The target is a bacterial PilZ domain-containing protein.

Target sequence: MTNKVLDFVEKRKENVELKRRNFERILFQNFLGAYSVIDQSGVIYPIELVDISHEGCLFQIPWDANRDTKFDKDTEISMRMYFTNESYIPVIVNVKYGREYIGRDGMTYMQYGCEFDQSLPSFNAMKSFIEFMYSFAEHSAIDKGDRKVYFR

Starting minibinder: QTDEELRRGVHLMGKFVKAVISILQAFGGNVDSIAREYERVMSDGGLSNKEKLEKLISLGEQLIEAAKGDPEIAQLFANFYEQVLRRVQ

Predicted starting complex, target first:
């Protein structure tokens, strides 16, 4: 049987963590994390952004090895990171690796680890925002994060 | 507020201001005068942390005004700005 004092502390910790994750999710979904696409030769593909850092990102797409073709290492991909219905940050990424991943939903994904093309003005905007998000999270949470923004 | 608290506030507000400037510039927004003032404030060794923070708060307000041409972007920046203000005051 859980001691009432211990139960209260555990519920308070859960509530604080839930509020922090909801706040981050709402802000990032409205800015970077909920809606990203890639543009490959004029064809738009929605993607799921897994994480993002100063230097790169990890994204995933549904994967069927019998039907799909993997992006090769060093493929250049145009990516759009929407933060409104109409406005996005356009970036270019270069594929460093691809790996099959079985999600918690049982579905198979291909995850691509990518690096940003740092020559674009849009890279500066994205880097600056990520640096702000690190600073904001540090003031908002006790967690010593891994220097990445996670999307869920 | 202690000087260390002010210094951390300068860091957080500075990162916010830089991020908004960079985003608005990527959209072709005219924030050149705000960007020049930001660089001057952050590079001026003669300003106290309190003075830097006050100037950065003013720049944040100017950036929110500059973003009003896109109400969704302006609201997003205003929400972040409000949260940053709570942490630095």
């Amino acid at each position: 049987m859980t001691n009432k004092v211990l139960d209260f502390v555990e519920k308070r910790k859960e509530n604080v963590e839930l509020k922090r994750r909801n706040f981050e999710r709402i802000l990032f979904q409205n800015f970077l994390g909920a809606y990203s696409v890639i543009d490959q030769s004029g064809v738009i593909y929605p993607i799921e952004l897994v994480d993002i850092s100063h230097e790169g990102c990890l994204f995933q797409i549904p994967w069927d090895a019998n039907r799909d073709t993997k992006f090769d290492k060093d493929t250049e991909i145009s990516m759009r990171m929407y933060f409104t219905n109409e406005s996005y940050i356009p970036v270019i990424v270069n594929v460093k690796y691809g790996r099959e991943y079985i999600g918690r939903d049982g579905m198979t994904y291909m995850q691509y680890g990518c690096e940003f093309d740092q020559s674009l003005p849009s890279f500066n905007a994205m880097k600056s925002f990520i640096e702000f998000m690190y600073s904001f999270a540090e003031h908002s949470a006790i967690d010593k994060g891994d220097r990445k923004v996670y999307f869920r | 507020q202690t000087d260390e608290e002010l210094r951390r506030g300068v860091h957080l507000m500075g990162k916010f201001v830089k991020a908004v400037i960079s985003i608005l510039q990527a959209f072709g927004g005219n924030v050149d005068s705000i960007a020049r003032e930001y660089e001057r404030v952050m590079s001026d060794g003669g300003l106290s942390n309190k003075e830097k923070l006050e100037k950065l708060i003013s720049l944040g307000e100017q950036l929110i005004e500059a973003a009003k041409g896109d109400p969704e972007i302006a609201q997003l920046f205003a929400n972040f700005y409000e949260q940053v203000l709570r942490r630095v005051q």

All structures and binding outcomes described here are computer predictions, not measurements.

## Round 1: R8T and L12N

Both substitutions fall in helix 1 of the starting design, our first template. Arg8 only grazes the target's His139, while Leu12 lies against the target's Phe132, Ser135, Phe136 and His139.

The variant ranks far worse and is set aside. It cannot be placed on the target with confidence, so there are no new contacts to examine. A polar amide may be a poor replacement for leucine beside aromatic rings, but the loss of Arg8 could also be responsible.

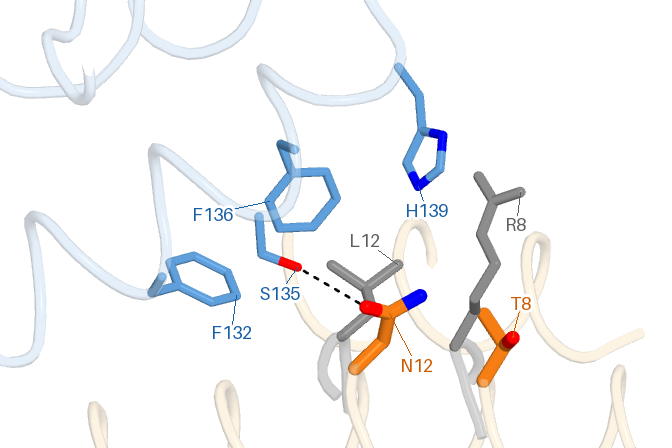
L12N and R8T with target Phe132, Ser135, Phe136 and His139; in close-ups, old side chains are gray, new ones orange and target residues blue. These views use one predicted model apiece and draw its polar contacts as dashes; the text goes by what most predictions agree on, which may be fewer bonds.

## Round 2: R8E and S22T

Binder Arg8, at the fringe of target His139, now has its charge reversed. Farther along helix 1, Ser22 gains a methyl group; in the template it touches target Ala125 and hydrogen-bonds to target Ser128.

This pair scores below the template, which stays. No reliable complex emerges. The branched threonine might crowd a close approach between helices, or the negative charge might be unfavorable at position 8, and we cannot separate the two.

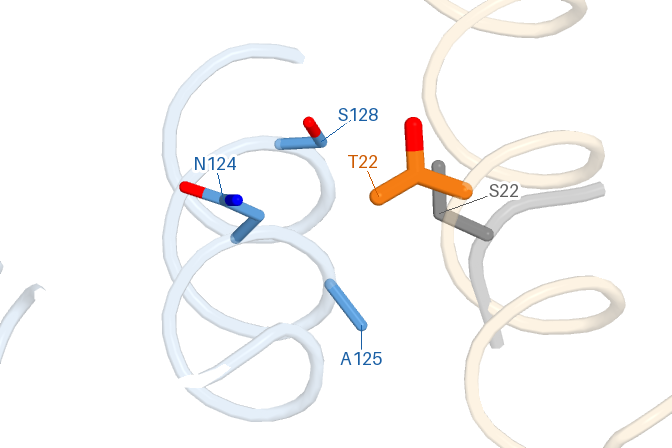
S22T beside target Asn124, Ala125 and Ser128.

## Round 3: E72K and I73L

These neighbors in binder helix 4 face a target loop. Glu72 rests against the loop's Thr84 and hydrogen-bonds to the backbone of its Asn85, while Ile73 contacts its Phe83 and Ser87.

The result is a better predicted binder and becomes the template. Lys72 keeps the contact with target Thr84 and also hydrogen-bonds to Asn85, whereas Leu73 only brushes target Phe83 and Thr84. Lysine's long, flexible side chain may suit this polar loop, but the contacts give no clear reason for the gain, and neither substitution is tested alone.

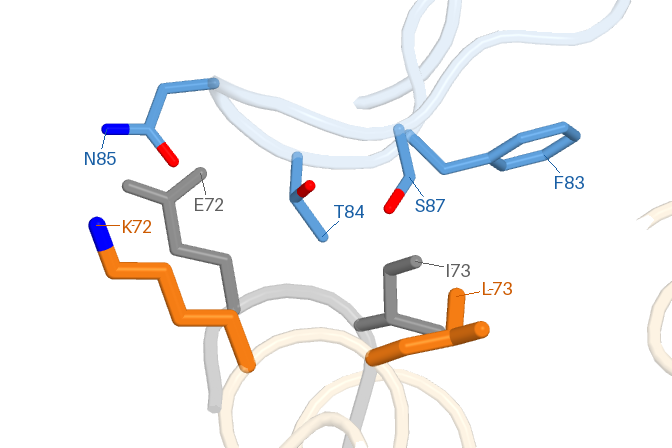
E72K and I73L with target Phe83, Thr84, Asn85 and Ser87.

## Round 4: F16W and D70Y

Phe16, in binder helix 1, leans on target Phe132. Asp70, in a binder loop, forms a hydrogen bond with target Ser87. Each is replaced by a larger, aromatic residue.

Together they score far below the template, with no dependable placement on the target, and are dropped. Tryptophan could be too large for its site, or tyrosine could disrupt the short polar link made by aspartate. Telling these explanations apart takes a single substitution.

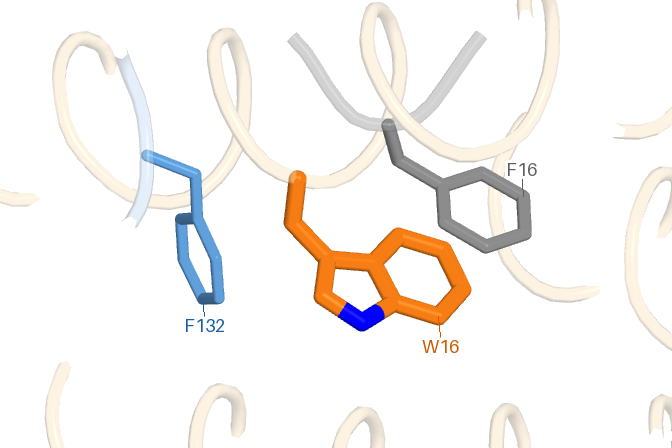
F16W next to target Phe132.

## Round 5: F16W

Here binder Phe16, the neighbor of target Phe132, becomes tryptophan while binder Asp70 stays in place.

The variant ranks about level with the template, which is retained. Trp16 meets the same target ring, so the larger side chain seems to fit without adding anything. This points to D70Y as the likely source of the loss in round 4, either alone or in combination with the tryptophan.

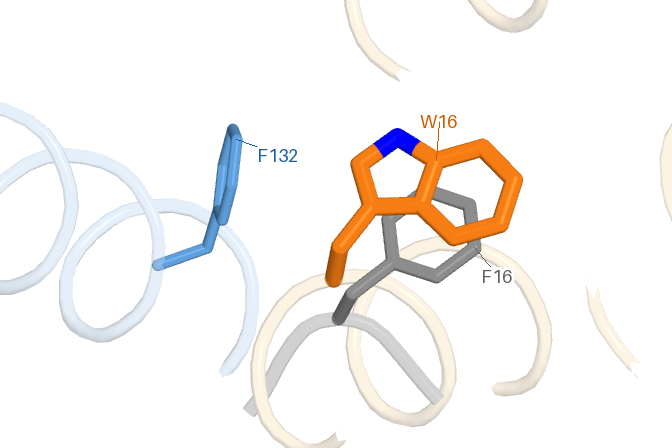
The single substitution F16W with target Phe132.

## Round 6: H11K

His11, in binder helix 1, makes only glancing contact with target Ser135. Lysine offers a longer reach and a full positive charge.

Predicted binding is essentially unchanged, and the substitution is not adopted. Lys11 does form a salt bridge with target Glu138. At the edge of an interface, such a pair often gains little, because both charges already interact well with water. That may be the case here.

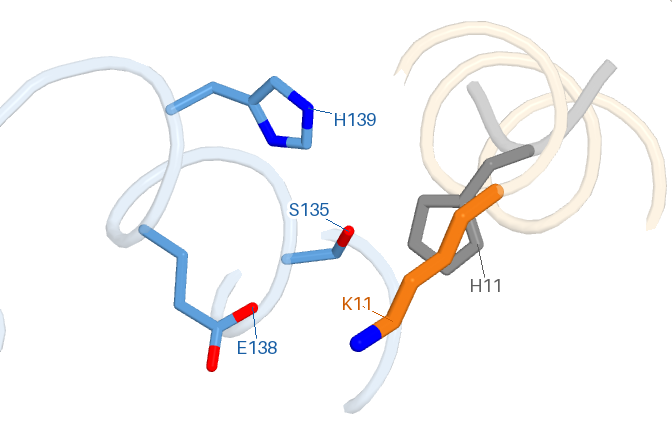
H11K near target Ser135, Glu138 and His139.

## Round 7: F16Q

We return to binder Phe16 and its contact with target Phe132, this time exchanging the ring for a flexible, polar glutamine.

This is a far poorer predicted binder, and the template keeps Phe16. The variant has no trustworthy bound structure, but the loss belongs to a single substitution. Since phenylalanine and tryptophan perform alike and glutamine does not, position 16 probably needs a large nonpolar surface, to cover target Phe132 and perhaps to support the binder's own fold.

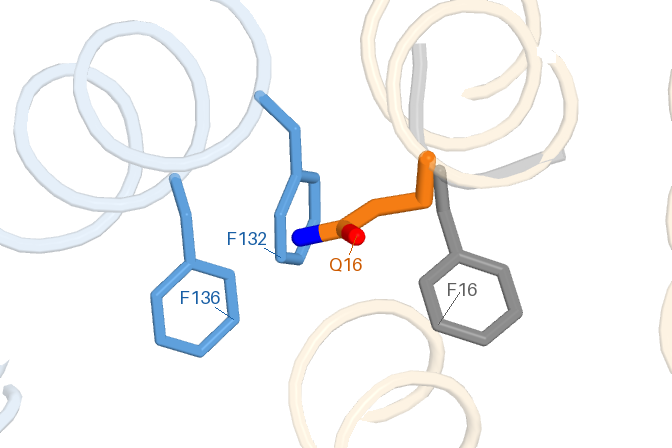
F16Q laid onto the template's pose, with target Phe132 and Phe136.

## Round 8: R8S and Q83L

Arg8 in binder helix 1 skims target His139, and Gln83 in binder helix 4 sits against target Phe136. The first becomes small and uncharged, the second hydrophobic.

The design ranks worse and is not carried forward. Ser8 still skims target His139 and Leu83 still meets target Phe136, so the contacts do not explain the drop. All three variants that replace Arg8 have scored below their templates, which hints at a role for it, although each carries a second substitution.

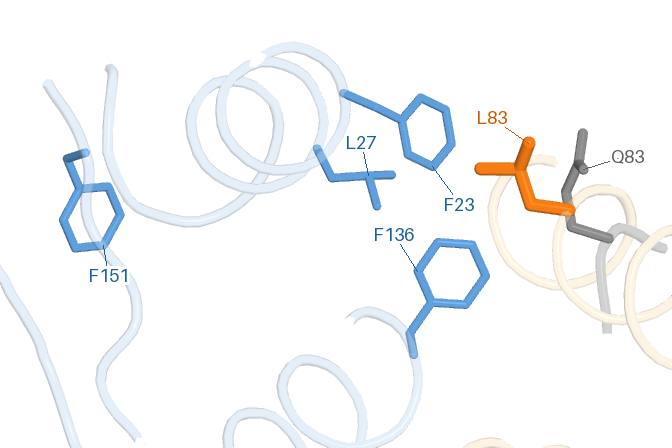
Q83L among target Phe23, Leu27, Phe136 and Phe151.

## Round 9: I23Y and R87I

In the current template, Ile23 of helix 1 nestles against target Phe83 and Phe129, and Arg87 of helix 4 lies along target Phe136.

The pair scores far below the template and is discarded. No convincing complex is predicted. Tyrosine may be too bulky for the space beside the target's rings, or the short, branched isoleucine may fail to replace arginine's reach and charge.

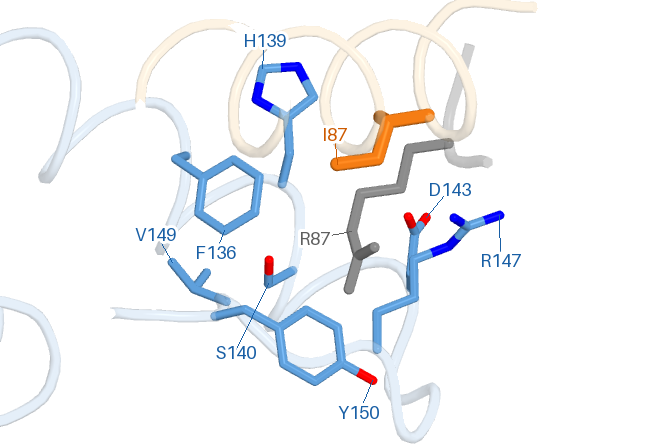
R87I with target Phe136, His139, Ser140, Asp143, Arg147, Val149 and Tyr150.

## Round 10: F27M

Phe27, in binder helix 1, contacts target Ser87 and Tyr88, where a loop runs into a strand. Methionine keeps the position hydrophobic but trades a rigid ring for a flexible chain.

The variant ranks better, and Met27 enters the template. It preserves those contacts and also reaches target Phe83. Its flexibility plausibly lets it follow this uneven surface more closely.

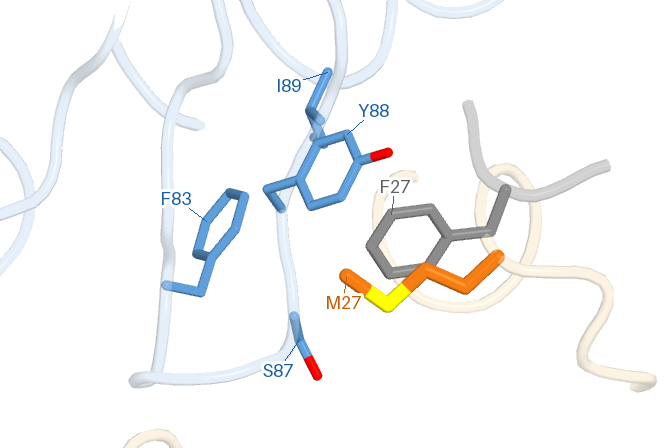
F27M with target Phe83, Ser87, Tyr88 and Ile89.

## Round 11: F16Y and I23R

Two hydrophobic residues of binder helix 1 change. Phe16, against target Phe132, gains a hydroxyl group, and Ile23, against target Phe83 and Phe129, becomes long and positively charged.

The outcome is a far poorer predicted binder, so the template stands. How the variant would sit on the target is uncertain. Burying arginine among phenylalanines is likely to be costly, and this is the second large loss involving a bigger residue at position 23. Still, the hydroxyl of Tyr16 may contribute.

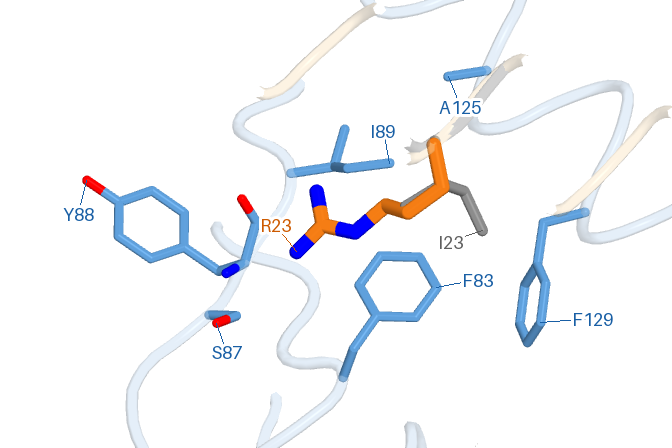
I23R laid onto the template's pose, with target Phe83, Ser87, Tyr88, Ile89, Ala125 and Phe129.

## Round 12: L12E and I23S

Binder Leu12 covers target Phe132, Ser135 and Phe136, while binder Ile23 meets target Phe83 and Phe129. These helix 1 residues become acidic and small polar, respectively.

The variant scores about the same as the template and does not replace it. Glu12 has no persistent target contact, and Ser23 retains only target Phe83. Binder Lys15 loses its salt bridge to target Glu131 and its contact with Phe132, and binder Lys72 loses its hydrogen bond to target Asn85. In exchange, binder Ala19 reaches target Phe132, binder Phe77 reaches target Phe83, and binder Asp70 hydrogen-bonds to target Thr84.

The interface appears to compensate by shifting. Leu12 is therefore not indispensable, and polarity at that position cannot by itself explain round 1. At position 23, shrinking may be easier to accommodate than growing.

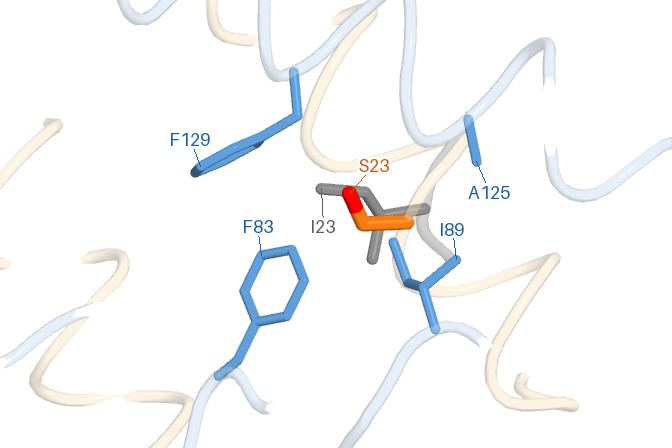
I23S with target Phe83, Ile89, Ala125 and Phe129.

## Round 13: R86Q and R87K

Both arginines belong to binder helix 4. Arg86 has no lasting contact with the target, whereas Arg87 in this template touches target Phe136 and forms a salt bridge with target Glu24.

The ranking hardly moves, and the template is unchanged. Gln86 remains out of steady contact. Lys87 lacks the salt bridge but lies against target Phe136 and His139 and hydrogen-bonds to Ser140; elsewhere, binder Ile23 picks up target Ile89. One long, positive side chain seems able to stand in for another here.

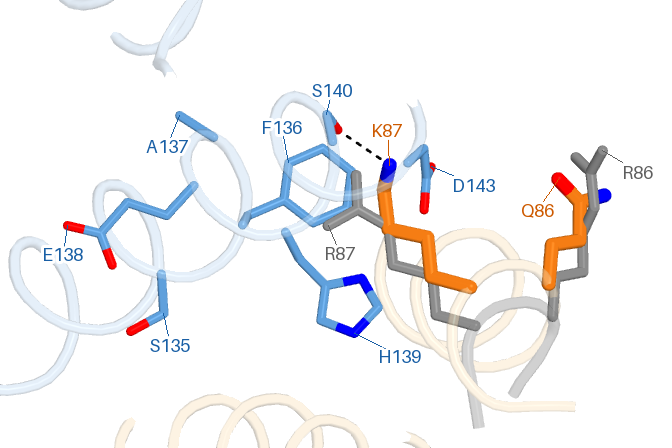
R87K and R86Q with target residues Ser135 through Ser140 and Asp143.

## Round 14: F80W

Phe80 projects from binder helix 4 into a hydrophobic patch formed by target Leu27, Phe31, Phe132 and Phe136. Tryptophan enlarges its aromatic surface.

This substitution scores above the template and is carried forward. Trp80 keeps target Phe31 and Phe132 and exchanges Leu27 and Phe136 for Phe83 and Phe129. Binder Ala19 also comes against target Phe132. The broader indole probably bridges the phenylalanines of the target's helices and loop more effectively. Notice that the same exchange was neutral at binder position 16: the value of added size depends on the surroundings.

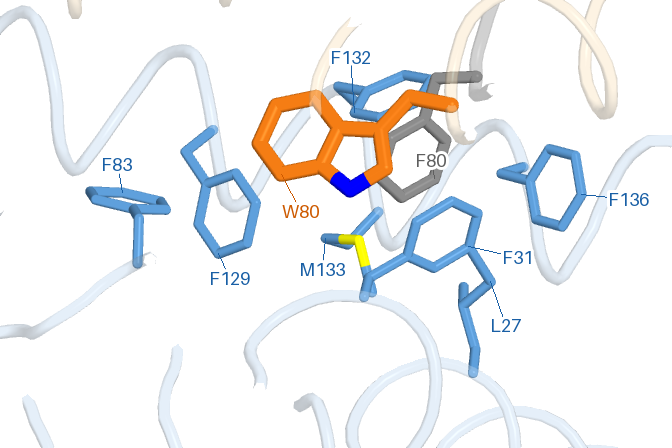
F80W among target Leu27, Phe31, Phe83, Phe129, Phe132, Met133 and Phe136.

## Round 15: K18I

Lys18, in binder helix 1, has only marginal contact with target Ser128. Isoleucine removes its charge and adds a branched hydrocarbon.

The two designs rank about equally, so the template keeps lysine. Ile18 is just as peripheral to target Ser128, while binder Met27 loses touch with target Ile89 and binder Leu76 with target Phe31. Position 18 probably has no hydrophobic partner close enough to reward the change.

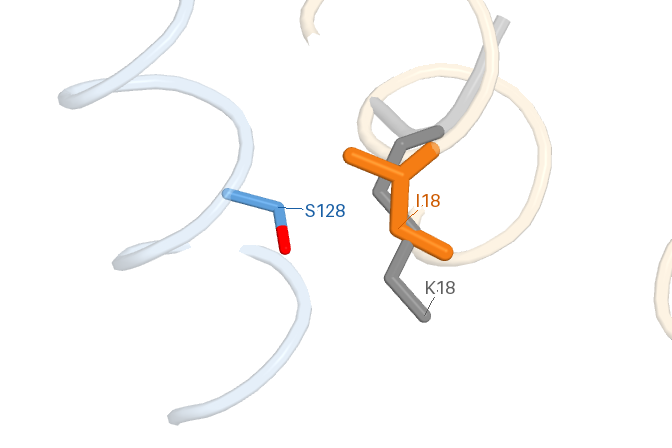
K18I near target Ser128.

## Round 16: A26F and M27F

In binder helix 1, the small Ala26 scarcely reaches target Ile89, Ser122 and Ala125. Its neighbor Met27 contacts target Ser87, Tyr88 and Ile89. Both become phenylalanine, which reverses the substitution of round 10.

The pair ranks better and gives a new template. Phe26 extends onto target Ile89, Pro90 and Ser122, and Phe27 holds target Ser87 and Tyr88. Binder Leu76 loses its contact with target Phe31. The new ring at position 26 plausibly fills space that alanine left open, but it is not tested alone, so the gain belongs to the pair.

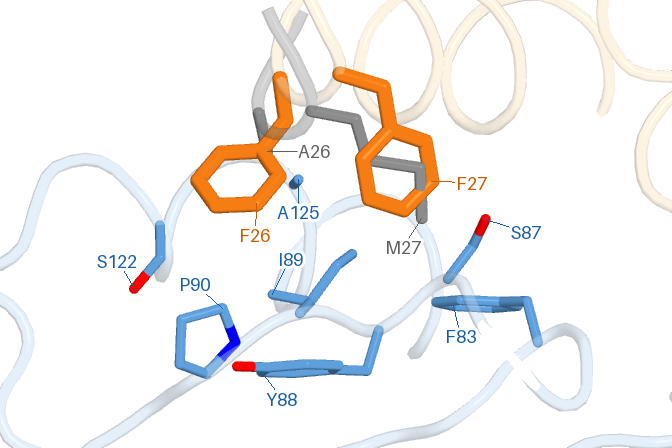
M27F and A26F with target Phe83, Ser87, Tyr88, Ile89, Pro90, Ser122 and Ala125.

## What the predictions favor

The template from round 16 is the best design of the series. It differs from the start by A26F, E72K, I73L and F80W, ranks far better, and has a confidently predicted interface.

Final sequence: QTDEELRRGVHLMGKFVKAVISILQFFGGNVDSIAREYERVMSDGGLSNKEKLEKLISLGEQLIEAAKGDPKLAQLFANWYEQVLRRVQ

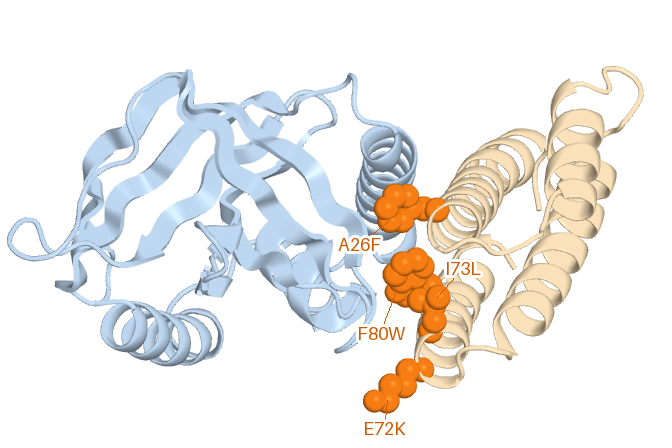
The whole final complex, with the target pale blue, the binder pale orange and side chains that differ from the start as orange spheres.

The predictions favor a binder that covers the target's phenylalanine-rich surface, especially Phe83, Phe129, Phe132 and Phe136, with well-fitted nonpolar side chains from helices 1 and 4. The clearest preferences on the binder are tryptophan over phenylalanine at 80, and phenylalanine or tryptophan at 16. Binder Leu12, Ala19, Ile23, Leu76 and Val84 complete this surface, although 12 and 23 tolerate a joint change to glutamate and serine. Beside the target strand from Tyr88 to Pro90, hydrophobic residues are favored: methionine at 27 when 26 is alanine, and better still phenylalanine at both.

Polar contacts surround this center. In the final model, binder Lys15 pairs with target Glu131, and binder Ser22, Asp70 and Lys72 hydrogen-bond to target Ser128, Ser87 and Asn85, respectively. Lys72 is favored together with Leu73, and either arginine or lysine serves at binder position 87, along target Phe136.

The predictions argue against glutamine at binder position 16 and probably tyrosine at 70. Evidence from paired substitutions also suggests caution with bulky residues at 23, with replacing Arg8, and with L12N, S22T, Q83L and R87I. At the rim, an added salt bridge at 11 or a hydrophobic residue at 18 brings no predicted benefit.